Interviewer: The target is a Sel1 repeat family protein from Sedimenticola, or possibly one domain of it: MKPNRKLFLAAALAALISTPLHADLEAGLEAYAKGDHAEAYRQYKQAAEAGDVDAFGKLAGMYLYGVGTEKDYSKSYIWFGMAQHGGDKYAEKFKLAASSAMTLDKVKKAEEILAGYIKRLEE

The starting binder is a nanobody: QVQLVESGGGLVQPGGRLRLSCAASGFTIGEGIMQWYRQSPGTERELVAAIYSPGGATDYGDSVKGRFTISRDNAKTTVYLEMNSLKPEDTATYYCSALTWQGEYWGRGTQVTVSS

Computed backbone of the complex, before any changes:
Amino acid sequence: MKPNRKLFLAAALAALISTPLHADLEAGLEAYAKGDHAEAYRQYKQAAEAGDVDAFGKLAGMYLYGVGTEKDYSKSYIWFGMAQHGGDKYAEKFKLAASSAMTLDKVKKAEEILAGYIKRLEE
Amino acid sequence: QVQLVESGGGLVQPGGRLRLSCAASGFTIGEGIMQWYRQSPGTERELVAAIYSPGGATDYGDSVKGRFTISRDNAKTTVYLEMNSLKPEDTATYYCSALTWQGEYWGRGTQVTVSS
């Protein structure tokens, strides 16, 4: 099952003009393998913000456990929600893990942000 | 590298008790979701119990609720499954699983047999 590609198609076109779509993700994976978690975070964040679906769960996990960045359960929830929408079969469990550490008010706010992102992806 | 080693299985009479242990290495058990699955021949693996990180919330399969308890000891890097009121239907190979944001890992399994 493939996710809605409108947002990702636009990001892919930008990447073809300046960089390959997966270059930042691959740089992040290399940095992570070397133990450079701060660099892995920067590269995963760039990849995810450029619409690389395979980076969503990587970034979300770094926020969930504070690897390479400070813990941020709200951002983790949102990025795991994006990963779930993109077909990541494990993202739902981690999204629930993030929400279990959040207040209901923070979950509601994160859900509103997530819904907005998903709506833009489907347009 | 993540390694999971289950122990504590064996033969027990109906109504008996067992405690399974899963020793984890190469993985911080507070940075993932630790799970117990079981499988009988000819069936799919089924979730028995999970313990979540962060927060420590637990989840159980319907057939084991109230009889089984999952717990963890972060200092010993070990996850437990306390099994009470065992039934013949609980006979299976029990697998420890670590679902991390980097991947899913499985132990080799330990056999539990509940028989008169």

Where do they meet?

Designer: On a mostly helical surface. Binder W101, in CDR3, lies against target Y32, G61, M62, Y65, V67 and F94. Binder I33 in CDR1 and L99 in CDR3 share target K93 and F94, while CDR2 reaches toward target Y73 and A97. Numbering runs sequentially along each chain and follows no antibody scheme. All the structures and outcomes here are computed predictions, with no measured affinity behind them.

Interviewer: Each candidate is compared with its parent, the best design so far. What happens with the swap P54F?

Designer: Binder P54, in CDR2, nestles among target L64, Y73, A97 and A101, with a backbone hydrogen bond to S100. Phenylalanine is predicted to destabilize the complex severely, so proline stays. No reliable pose emerges, leaving no new contacts to interpret. The large ring may not fit, or the loop may depend on proline's rigidity.

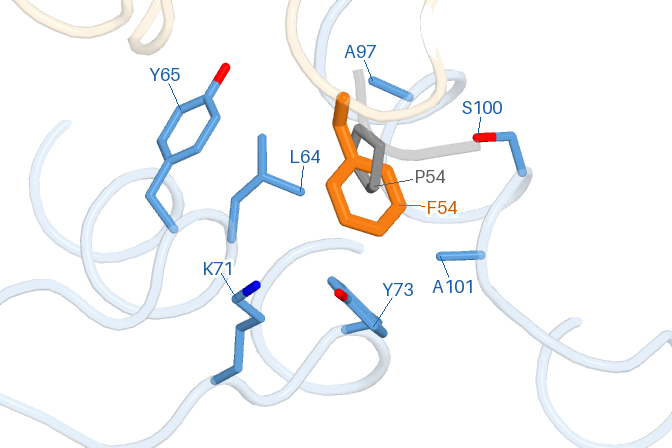
Binder swap P54F, with the old side chain gray, the new one orange, and target residues including L64, Y73, A97 and A101 blue. Each close-up shows one of several predicted models, with close polar atoms joined by dashes; only those that persist from model to model count as bonds in the text.

Interviewer: What about I29N, in CDR1?

Designer: I29 makes no consistent contact with the target. The modelled interaction is essentially unchanged, and the parent stands. Asparagine finds no lasting partner either, which probably explains why trading a hydrophobic side chain for a polar one matters so little.

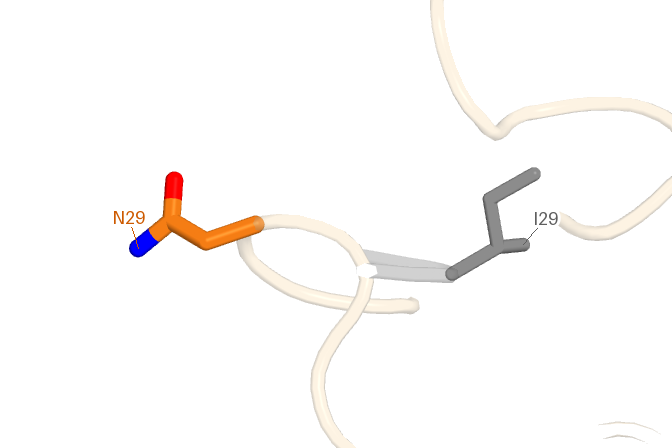
Binder swap I29N, with the old binder laid onto the new pose and no target residue near enough to draw.

Interviewer: And Q102W, in CDR3?

Designer: Q102 rests against target Y32 and hydrogen bonds to it. By the model, this candidate is about as likely to bind as the parent, so glutamine remains. Tryptophan only grazes target Y32 and K58, and its extra surface seems to go largely unused.

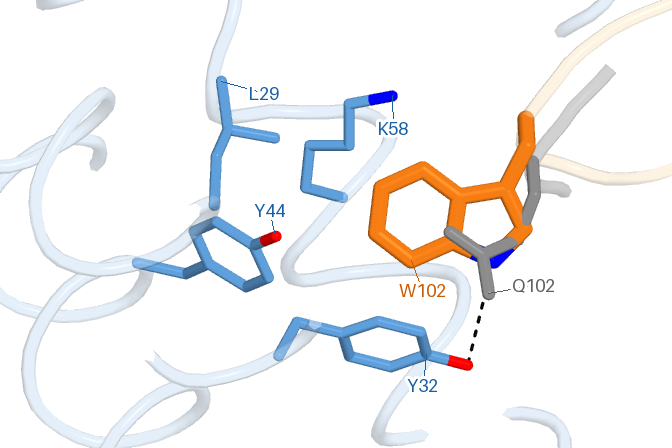
Binder swap Q102W beside target L29, Y32, Y44 and K58.

Interviewer: How does G32M fare?

Designer: G32, in CDR1, makes a backbone hydrogen bond to target Y65. Methionine is expected neither to help nor to hurt, and is not adopted. The bond gives way to a glancing contact with Y65, so whatever the side chain offers may be offset by the cost of accommodating its length.

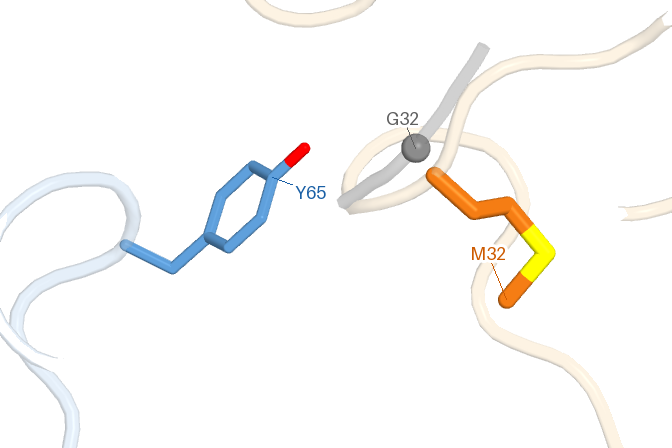
Binder swap G32M next to target Y65.

Interviewer: What does G55Q do in CDR2?

Designer: G55 just brushes target S100. Predicted stability stays about level, and the parent is retained. Glutamine settles against target A101, and binder P54 gains contact with target Y65, but that proline also loses its A97 contact and its backbone bond to S100. The gains and losses appear to cancel.

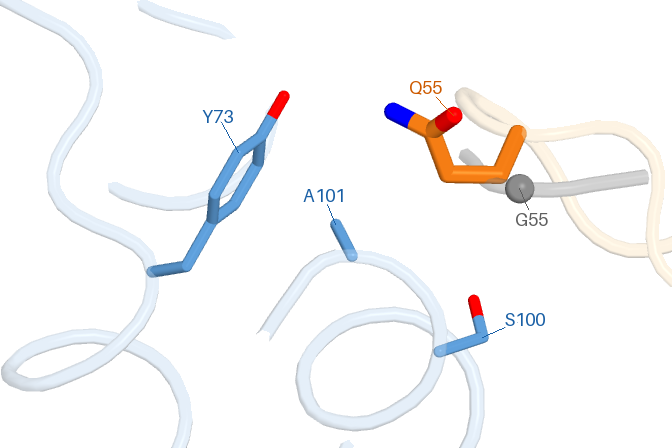
Binder swap G55Q with target Y73, S100 and A101.

Interviewer: How about L99V?

Designer: L99, in CDR3, lies against target Y90, K93 and F94. The modelled interaction gets weaker, so leucine stays. Valine still meets both aromatic rings but no longer touches K93. It is a carbon shorter, and the likely lesson is that this position needs reach as well as hydrophobicity.

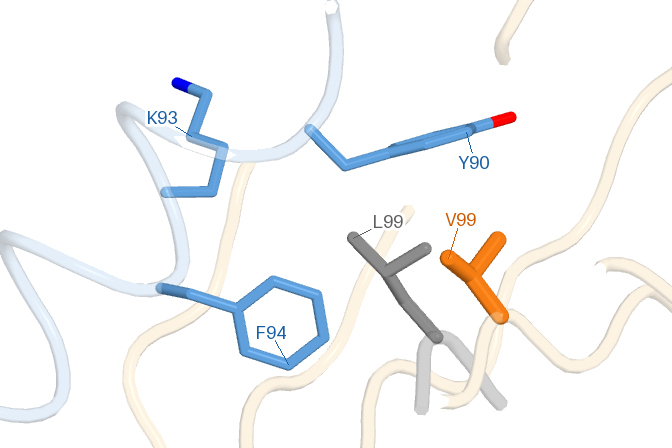
Binder swap L99V facing target Y90, K93 and F94.

Interviewer: Back at binder position 32, what comes of G32A?

Designer: The parent still has glycine, with its backbone bond to target Y65. Alanine is predicted to stabilize the complex, and this candidate becomes the parent. The contacts don't explain it: alanine only skims Y65, and binder W101 loses touch with target V67. Perhaps a methyl group restrains the flexible loop without bringing methionine's bulk.

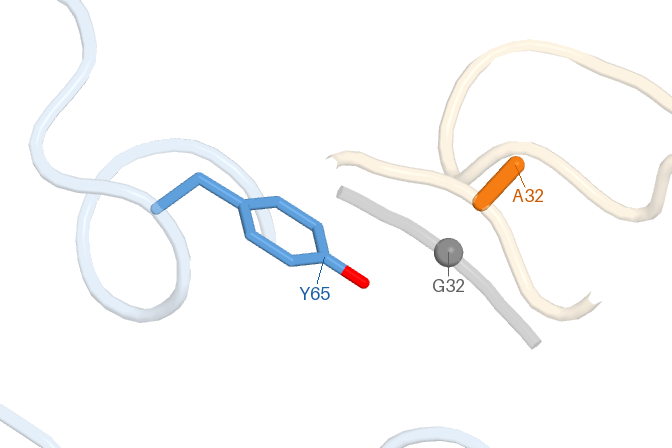
Binder swap G32A next to target Y65.

Interviewer: And alanine in CDR3, with Q102A?

Designer: In this parent, Q102 leans on target Y32. The swap is expected to hurt and is dropped. Alanine loses Y32 and has only faint contact with target K58. Since tryptophan is tolerated here in the earlier parent, the position may need a side chain long enough to reach Y32.

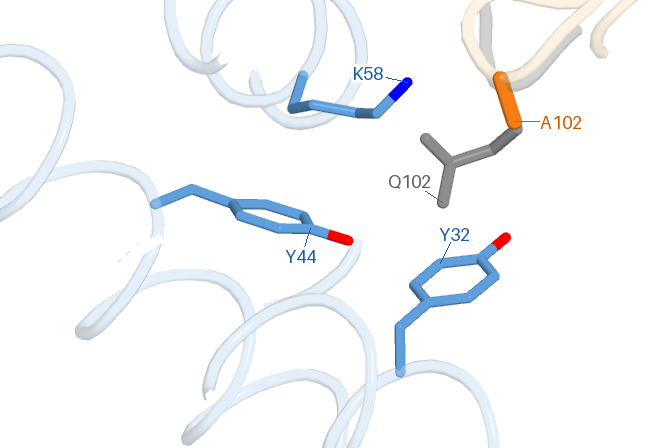
Binder swap Q102A with target Y32, Y44 and K58.

Interviewer: What is the prediction for I33F?

Designer: I33, in CDR1, sits against target K93 and F94. The candidate is far less likely to bind, by the model, so isoleucine remains. Phenylalanine keeps both contacts and adds target A97, but binder Y52 and L99 lose target K93, and binder P54 loses target Y73. The ring probably acts as a wedge, gaining a contact of its own while displacing the other loops.

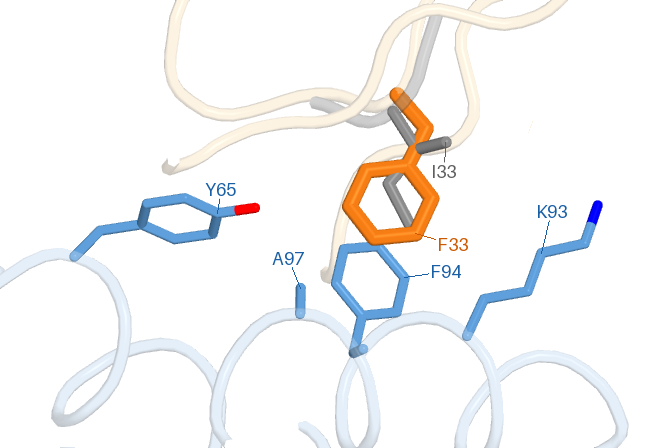
Binder swap I33F among target Y65, K93, F94 and A97.

Interviewer: What about E104Q?

Designer: E104, in CDR3, touches target Y90 and hydrogen bonds to it. Glutamine is predicted to destabilize the complex and is set aside. It hardly reaches Y90, and the hydrogen bond from binder Q35 to target K93 disappears too. The two side chains are similar in size, which suggests that the charged carboxylate matters, perhaps as a better acceptor for the tyrosine hydroxyl.

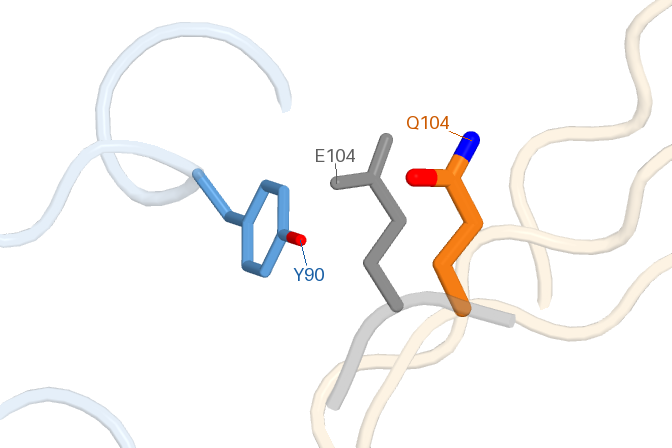
Binder swap E104Q beside target Y90.

Interviewer: And E104K at the same position?

Designer: The starting point is again glutamate bonded to target Y90. With lysine the modelled interaction gets weaker, so glutamate stays. Lysine lies along Y90 without the hydrogen bond. Binder W101 regains target V67, but binder Q35 again loses its bond to target K93. Both replacements remove the negative charge and the same polar links, so contact alone seems a poor substitute.

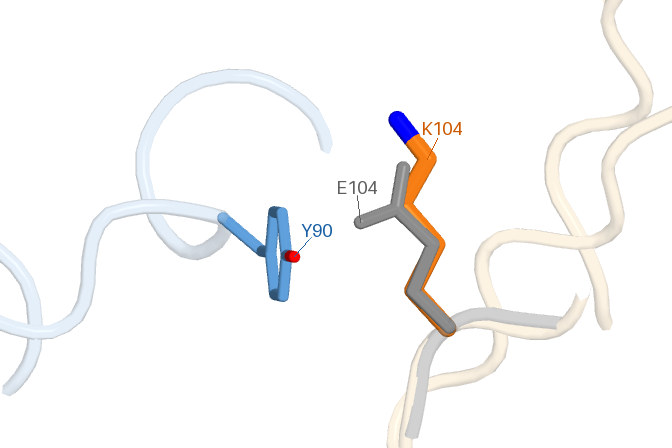
Binder swap E104K beside target Y90.

Interviewer: How does T100P turn out?

Designer: T100, in CDR3, has only marginal contact with target F94. Proline is expected to hurt, and the parent stands. Its own contact with F94 is just as slight, but binder Q102 picks up target K58 while binder L99 loses target K93. Proline restricts the backbone, so it may reshape the loop at its neighbour's expense.

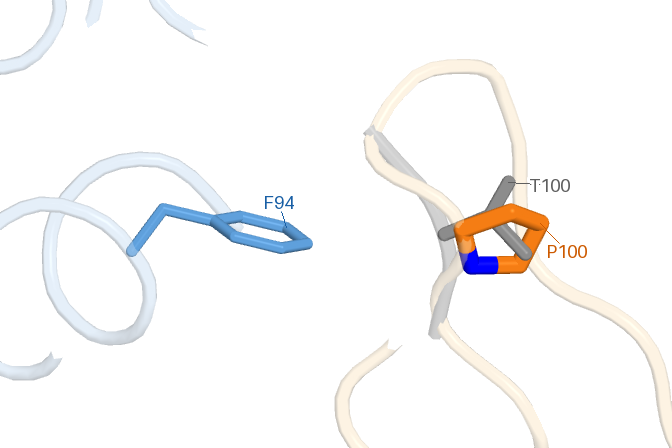
Binder swap T100P near target F94.

Interviewer: What happens when E31Q and W101F come together?

Designer: E31, in CDR1, rests on target Y65. W101, in CDR3, now touches target Y32, K58, G61, M62, Y65 and F94. The pair makes binding more likely, by the model, and both swaps pass into the parent. Q31 keeps Y65, F101 keeps all of tryptophan's partners except F94, and binder Q102 gains a hydrogen bond to target Y44. The smaller ring may let CDR3 settle differently, or removing the charge at position 31 may matter. Neither swap appears alone, so neither can take the credit.

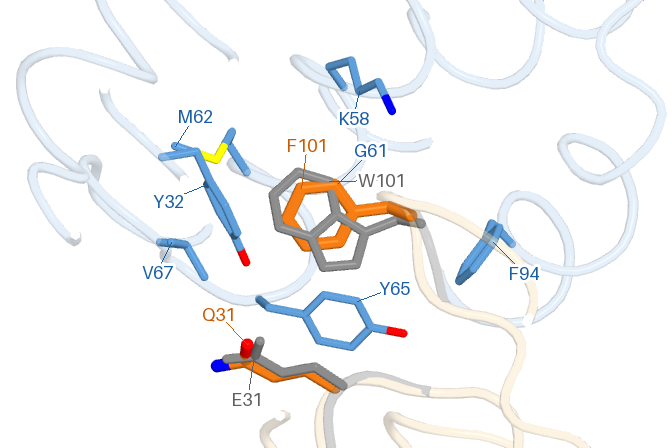
Binder swaps W101F and E31Q, with target residues including Y32, K58, M62 and Y65.

Interviewer: And T100L together with F101R?

Designer: T100 still grazes target F94, while F101 lies against target Y32, K58, G61, M62 and Y65. The modelled interaction gets much weaker, and neither swap is kept. Leucine also only grazes F94. Arginine hydrogen bonds to Y32 and touches G61 and Y65, but loses K58 and M62. Binder Q102 loses its contact with target Y32, its bond to Y44 and its backbone bond to K58.

Elsewhere, binder Q31 gains a backbone bond to target Y65, binder Y37 bonds to target K93, and binder Y52 meets target A97, evidently without compensating. A charge in a site suited to an aromatic ring is a plausible cause, though the leucine's effect cannot be separated out.

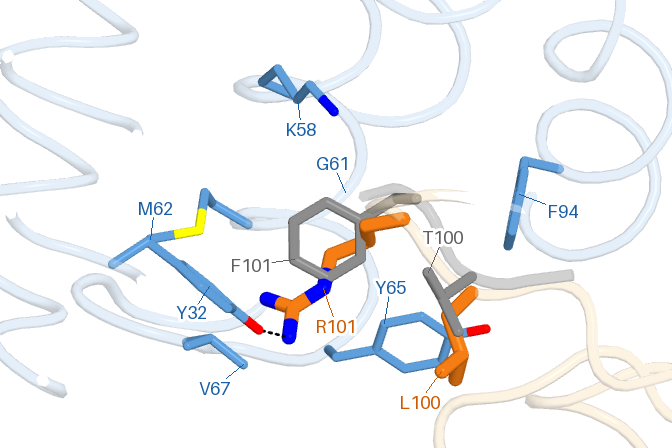
Binder swaps F101R and T100L, with target residues including Y32, G61, M62, Y65 and F94.

Interviewer: What does A57L do?

Designer: A57, in CDR2, has no regular partner on the target. Leucine is predicted to stabilize the complex and is carried forward. It reaches target L96, and binder Y52 gains contact with target A97. The longer side chain probably extends the hydrophobic edge of the interface without crowding the existing contacts.

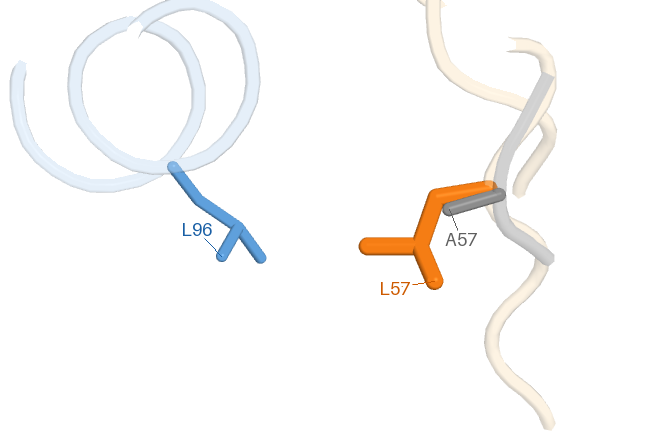
Binder swap A57L beside target L96.

Interviewer: How about I33L?

Designer: I33 still sits against target K93 and F94. The swap is expected to hurt, so isoleucine is retained. Leucine touches the same residues, leaving no obvious explanation in the contacts. Taken with the phenylalanine result, it suggests a preference for isoleucine's particular shape, which branches close to the backbone.

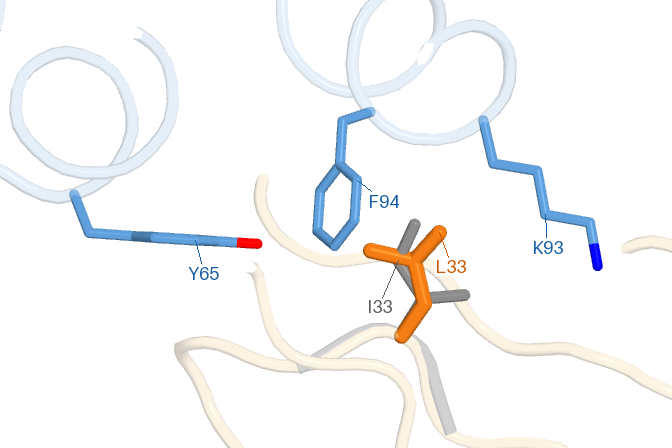
Binder swap I33L with target Y65, K93 and F94.

Interviewer: Which design comes out best overall?

Designer: The one carrying E31Q, G32A, A57L and W101F. By the model, it is far more likely to bind than the starting nanobody, and its interface is predicted with confidence. Its sequence is: QVQLVESGGGLVQPGGRLRLSCAASGFTIGQAIMQWYRQSPGTERELVAAIYSPGGLTDYGDSVKGRFTISRDNAKTTVYLEMNSLKPEDTATYYCSALTFQGEYWGRGTQVTVSS

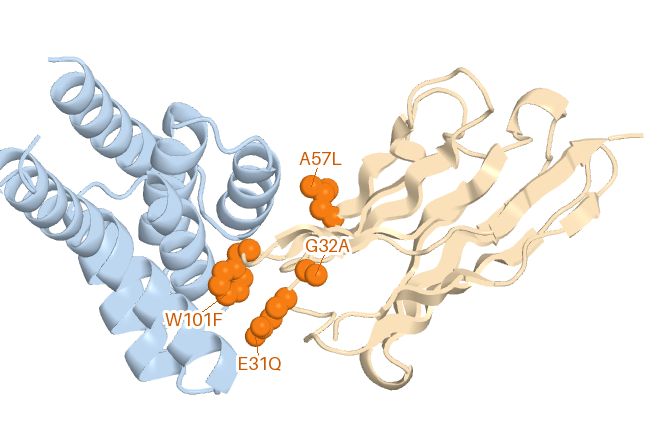
The whole final complex, with the target pale blue, the binder pale orange and the side chains that differ from the start as orange spheres.

Interviewer: So what does this target want from a binder?

Designer: The predictions favor closely fitted hydrophobic side chains in all three loops. At binder position 101, that means an aromatic ring against target Y32, K58, G61, M62 and Y65, with phenylalanine preferred when paired with binder Q31. Around target K93 and F94, it means isoleucine at binder position 33 and the reach of leucine at 99. In CDR2, they favor proline at 54 against target L64, Y73 and A97, and leucine at 57 against target L96. A small alanine suits binder position 32.

Polar contacts complete the modelled interface. Binder E104 bonds to target Y90, binder Q35 and framework Y37 to target K93, binder Q102 to target Y44, and binder S53 makes a backbone bond to target Y65.

The predictions argue against a bulky ring at binder position 33 or 54, even leucine at 33, shorter side chains at 99 or 102, proline at 100, loss of the carboxylate at 104, and arginine at 101 combined with leucine at 100. They favor added contact where it leaves the neighbouring interactions in place.